Student: The target is the SH3 domain of human MAGUK p55 subfamily member 2: PRQVFVKCHFDYDPARDSLIPCKEAGLRFNAGDLLQIVNQDDANWWQACHVEGGSAGLIPSQLLEEKRK

The starting nanobody, numbered sequentially along its chain, is: QVQLQESGGGLVQPGSSLRLSCAASGFSIDSEMMHWVRQAPGKGPEWVSSIFGRGGYTNYATSVKGRFSISRDNPSKTLYLQMNSLRPEDSAVYYCAAGIPSRDSDGLSAYKYRGQGTQVTVSS

This is the structural model for those sequences.
């Protein structure tokens, strides 16, 4: 299967995000973290995991972050 | 037609282990976000665990981390929850659910697909 990795450019805390559908399903990350994107089918919420540590959850897509601005 | 059917619940003593199964039909579970959600009498639904992607990327509620393990077998379209060191507060109806939960809905209605539930009772 294709592997997609991203390096994060901002900090993200799902507990503080009013747009995330379920805060408990969200994935917290900091700028500089390396994430593997495991599913991008949804336009707003991607499924991702930390390359180190193995935690997984929802993150905002690039499109969603652009719309927030 | 998408269906999810839970099984494996029962009455057990504190400290026991139990494995729940959720049989899926009508979709491929290897590309879906899959969840276990539980609901105790008189309480709202509580998210327990989710599994992502093809490779078993997982996350857990703090209350069950280290005791519960979510897994799936993609060829058999079956989701599992291994529950170890069960406590009375784990007593609930356990539901299997699929999809990214909707922010516009509460509780179990937030999930695109969900089963009928299986009862787990932990009592001495």
């Amino acid at each position: 299967p294709r592997q997609v990795f991203v390096k994060c450019h901002f900090d993200y805390d799902p507990a503080r995000d009013s747009l995330i559908p379920c805060k408990e399903a969200g994935l917290r990350f900091n700028a500089g973290d390396l994430l593997q994107i495991v599913n991008q089918d949804d336009a707003n919420w991607w499924q991702a995991c930390h390359v180190e540590g193995g935690s997984a959850g929802l993150i905002p897509s690039q499109l969603l972050e652009e719309k927030r601005k | 037609q998408v269906q999810l059917q839970e099984s494996g619940g029962g009455l057990v003593q504190p400290g026991s282990s139990l494995r729940l199964s959720c049989a899926a039909s009508g979709f491929s579970i290897d590309s879906e976000m899959m969840h276990w959600v539980r609901q105790a009498p008189g309480k709202g639904p509580e998210w327990v665990s989710s599994i992502f992607g093809r490779g078993g990327y997982t996350n857990y509620a703090t209350s069950v981390k280290g005791r519960f393990s979510i897994s799936r077998d993609n060829p058999s379209k079956t989701l599992y929850l291994q529950m170890n060191s069960l406590r009375p507060e784990d007593s609930a109806v356990y539901y299997c659910a699929a999809g990214i939960p909707s922010r516009d809905s509460d509780g179990l209605s937030a999930y695109k697909y969900r089963g009928q539930g299986t009862q787990v009772t932990v009592s001495s």

Tutor: Every structure and change in binding here is a computational prediction, not a measurement.

Student: The first round combines S31I and M33Y in CDR1 with F52L in CDR2. The parent has no reliable pose, so its contacts are unknown. If these were the only differences, would binding remain the same?

Tutor: Yes, it is predicted to remain just as poor. The variant also lacks a dependable pose, so the parent stays.

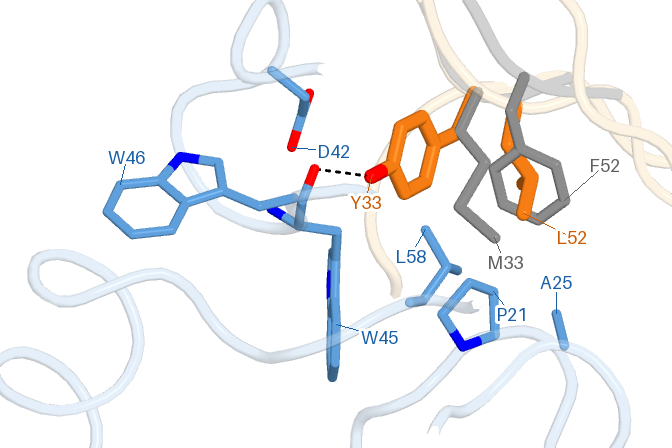
M33Y and F52L near target P21, W45 and L58, with the old binder laid onto the new pose; old side chains are gray, new ones orange and target residues blue. Only one of the repeated predictions is pictured each time, with dashes for its possible hydrogen bonds; the description keeps to bonds found in a majority of the models.

Student: N59 in CDR2 likewise has no assignable partner. What happens to binding in the N59H variant?

Tutor: It likely stays put. Histidine leaves the placement unresolved, and the mutation is dropped.

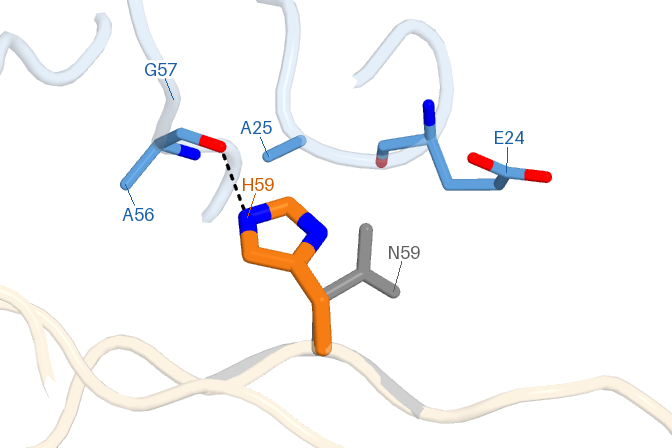
N59H near target E24, A25 and A56, with the old binder laid onto the new pose.

Student: S102 in CDR3 has no known contacts either. Which better describes S102K: a stronger binder than the parent, or a weaker one?

Tutor: Neither; it is predicted to fare equally poorly. No convincing pose emerges, so serine stays.

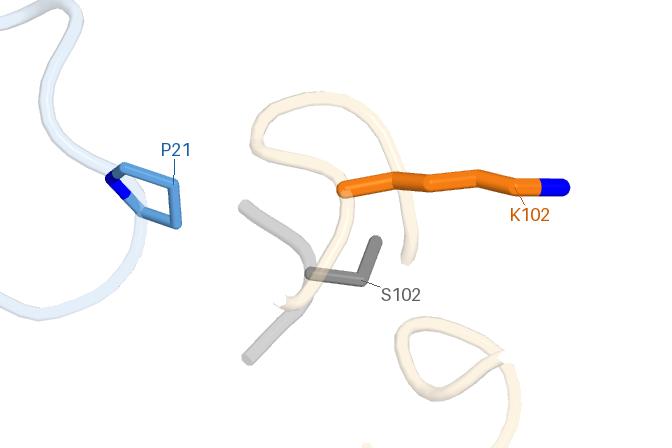
S102K beside target P21.

Student: Back in CDR2, where F52 has no defined contacts, will F52Y let the binder engage the target more strongly?

Tutor: Yes, far more strongly in the model. A pose now emerges, with Y52 hydrogen-bonding to the backbone of target A25 and resting against target Q47, A56 and G57. Tyrosine adds only a hydroxyl, so a polar tip here plausibly helps settle the nanobody. This becomes the parent.

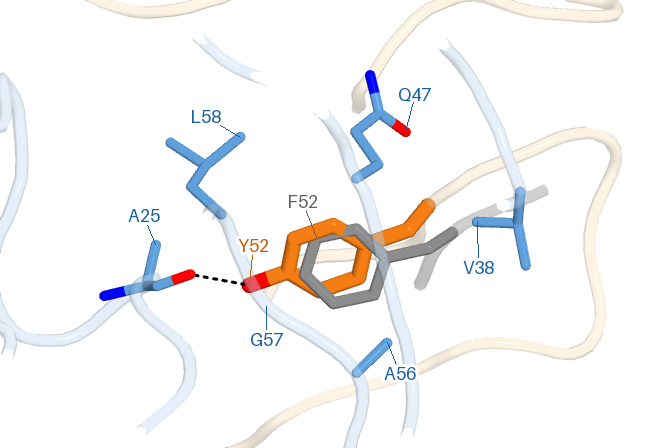
F52Y among target A25, Q47, A56 and G57.

Student: S109 in CDR3 makes no consistent target contact. If S109D were the only difference from the parent, would binding remain the same?

Tutor: No, predicted binding would probably decrease. Aspartate finds no steady partner, and binder R103 loses its packing against target I20. The added charge may shift the loop. The parent stays.

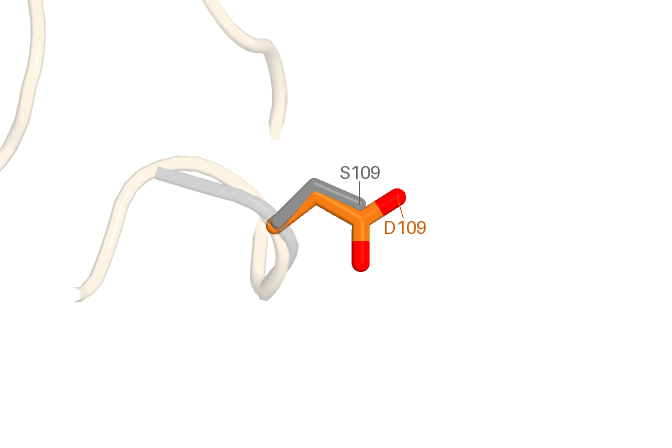
S109D, with no target residue close enough to draw.

Student: Now S109D comes with R54S in CDR2 and I100V in CDR3. Of the old residues, only I100 has a steady contact, against target D42. What happens to binding?

Tutor: It likely goes up slightly. V100 meets target W45 as well as D42, while S54 and D109 have no lasting contacts. Binder Y57 gains a hydrogen bond to target Q36, and binder R103 again loses target I20. The smaller valine may fit better, but no single mutation can take the credit. All three carry forward.

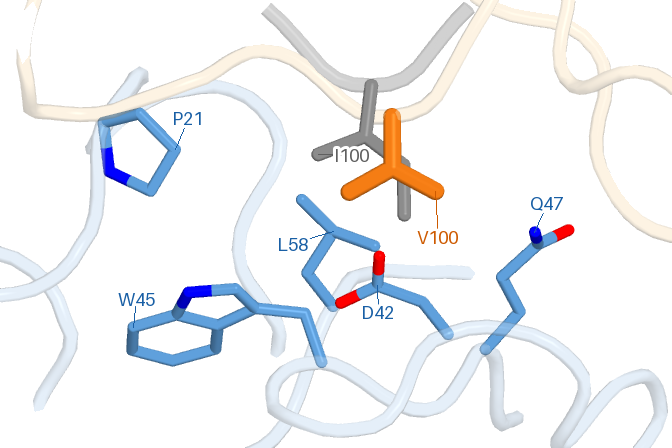
I100V near target D42, W45 and L58.

Student: A110 in CDR3 has no regular contact with the target. Is A110I a stronger binder than this parent, or a weaker one?

Tutor: A far stronger one, by prediction. Yet I110 has no steady contact either. Instead, binder P101 gains packing against target C22, binder R103 hydrogen-bonds to the backbone of target I20, and binder D109 meets target P21. The recent contacts with target Q36 and W45 disappear. The bulkier side chain may brace CDR3 in a shape that suits the target loop around P21. This is the new parent.

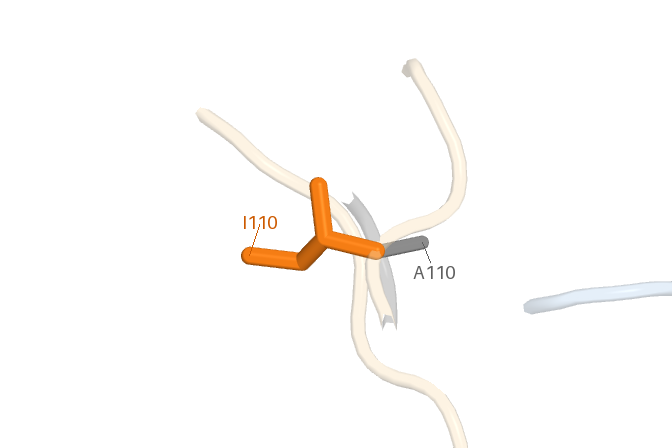
A110I, with no target residue within drawing range.

Student: Binder Y52 bonds to the backbone of target A25 and lies against Q47, A56 and G57. Will Y52N let the binder engage more strongly?

Tutor: No, about as strongly, the model suggests. N52 packs against target V38 instead. Binder Y57 and the T62 backbone gain hydrogen bonds to target Q36 and E24, respectively, and binder N59 packs against target A56. Meanwhile binder G53 loses its backbone bond to target Q47, and binder R103 leaves target P21. These exchanges may cancel, so the tyrosine's own bond appears replaceable. The parent keeps Y52.

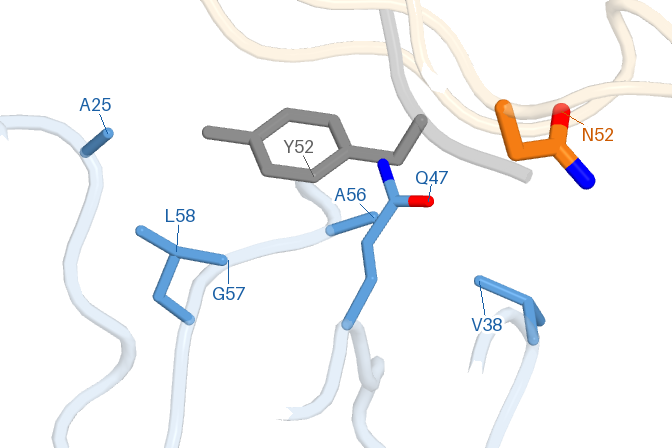
Y52N among target A25, V38, Q47 and A56.

Student: Consider S31Y, Y52T and S102W together. Y52 has those same parent contacts, while binder S31 and S102 only graze target N39 and P21, respectively. Would binding remain the same?

Tutor: No, it is predicted to decrease sharply, and the pose becomes unreliable. The two large rings might crowd the interface, or threonine might lack the reach needed at 52, but these effects cannot be separated. None is kept.

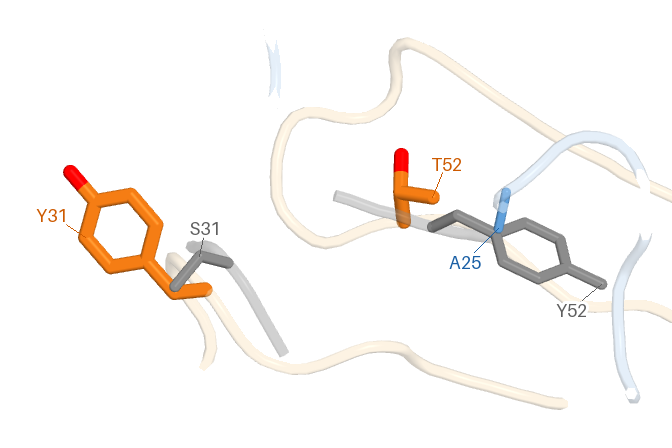
Y52T and S31Y with target A25, the old binder laid onto the new pose.

Student: Binder N59 packs against target S55 and hydrogen-bonds to both S55 and the backbone of target A56. What happens to binding with N59E?

Tutor: It likely goes down a long way, with no trustworthy pose left. Asparagine can both donate and accept hydrogen bonds, whereas charged glutamate is longer and only accepts. That could break the network, and nearby target E24 may repel it. N59 stays.

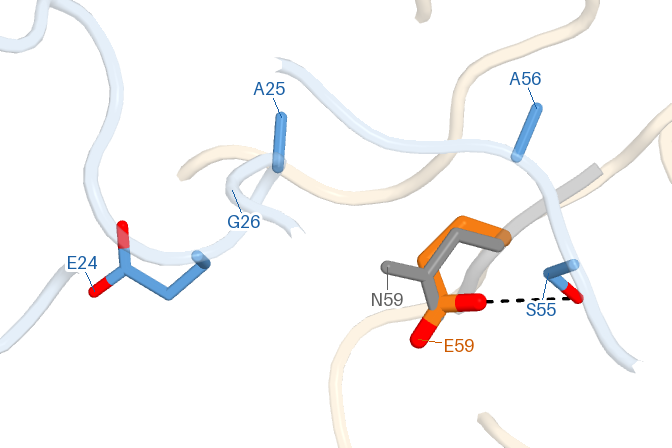
N59E near target E24, S55 and A56.

Student: Binder S102 just brushes target P21. Which better describes S102F, stronger than the parent or weaker?

Tutor: Neither; it is expected to bind equivalently. Phenylalanine also only skims P21, and binder P101 loses its packing against target C22. The ring apparently finds little surface to cover, so it is not adopted.

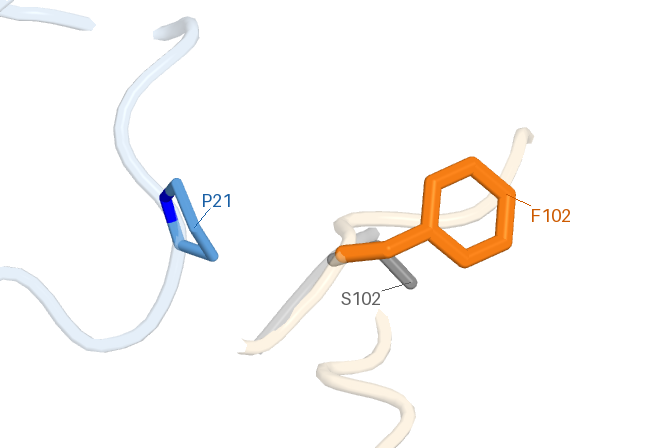
S102F beside target P21.

Student: Starting from that same light contact, will S102E let the binder engage more strongly?

Tutor: No, about as strongly in the prediction. Glutamate hardly reaches target P21, and binder R103 stops packing against that proline. Tolerating both a ring and a charge suggests that 102 lies at the interface's edge. The parent is unchanged.

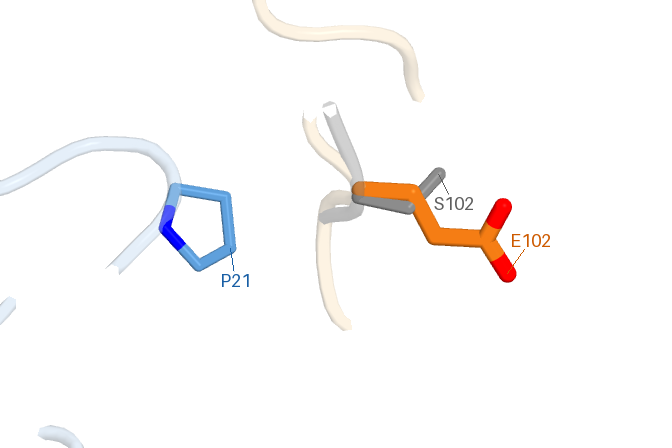
S102E next to target P21.

Student: Take Y52I and Y57F in CDR2 with D106S in CDR3. Y52 has its packing and its bond to target A25, Y57 rests on target V38 and C49, and D106 has no steady partner. With only these differences, would binding remain the same?

Tutor: No, computed binding would decrease greatly. I52 packs against target V38, Q47 and A56 without the A25 bond, F57 keeps its packing, and S106 finds no partner. Binder G53, T58 and N59 lose hydrogen bonds to target Q47, A56 and S55, respectively. Binder V100 gains target L58, but binder R103 approaches the likewise positive target K23. Lost polar contacts and repulsion could explain the drop, though no one mutation can be blamed. All are dropped.

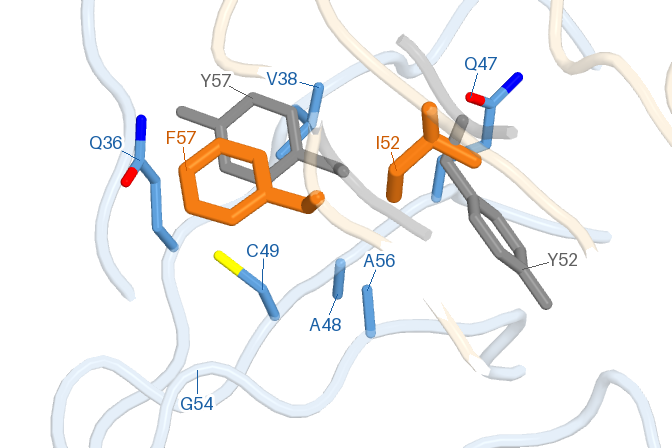
Y52I and Y57F near target V38, Q47, C49 and A56.

Student: P101 in CDR3 nestles against target P21, C22 and L58. What happens to binding in the P101L variant?

Tutor: It likely goes down steeply, and the model can no longer place the nanobody with confidence. Proline probably both fits this patch and restrains the loop, which the larger, more flexible leucine may fail to do. P101 stays.

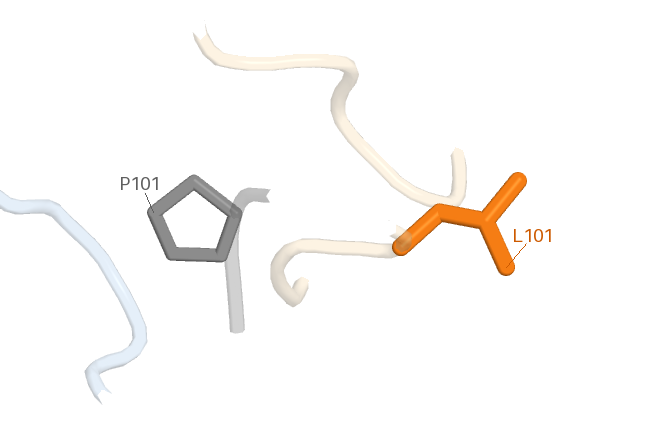
P101L, with the old binder laid onto the new pose and no target residue near enough to draw.

Student: Which design is best overall?

Tutor: The one carrying F52Y, R54S, I100V, S109D and A110I, which has a confident modelled interface and is predicted to bind far better than the start: QVQLQESGGGLVQPGSSLRLSCAASGFSIDSEMMHWVRQAPGKGPEWVSSIYGSGGYTNYATSVKGRFSISRDNPSKTLYLQMNSLRPEDSAVYYCAAGVPSRDSDGLDIYKYRGQGTQVTVSS

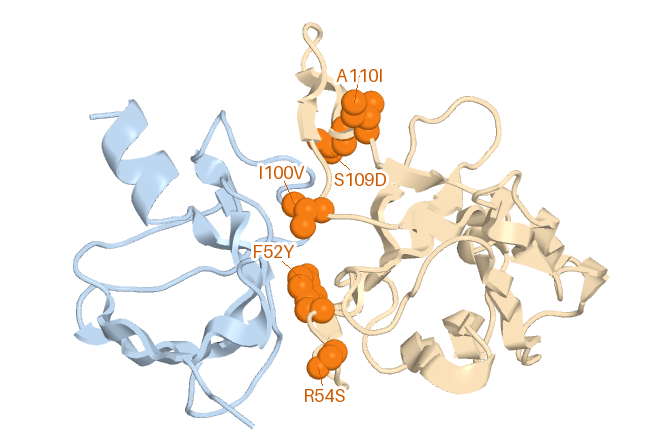
The whole final complex, with the target pale blue, the binder pale orange and side chains that differ from the start as orange spheres.

Student: So what does this target want from a binder?

Tutor: The predictions favor a CDR2 that combines hydrogen bonds with packing. At 52 they prefer a polar tip: tyrosine far outdoes phenylalanine, and asparagine matches tyrosine in the improved design. They favor neutral asparagine at 59, alongside backbone bonds from binder G53 and T58 to target Q47 and A56. Binder M33, framework W47 and Y57 add hydrophobic packing, though no round isolates their worth.

In CDR3, they favor proline at 101, with R103 and D109 bonding to the backbone of the target loop from S18 to C22, and V100 against target D42. Isoleucine at 110 seems to support this arrangement indirectly; D109 makes its contacts only once I110 is present, and is probably a setback when introduced alone. Position 102 offers little gain. The predictions argue against glutamate at 59, leucine at 101, and the combinations that put threonine or isoleucine at 52.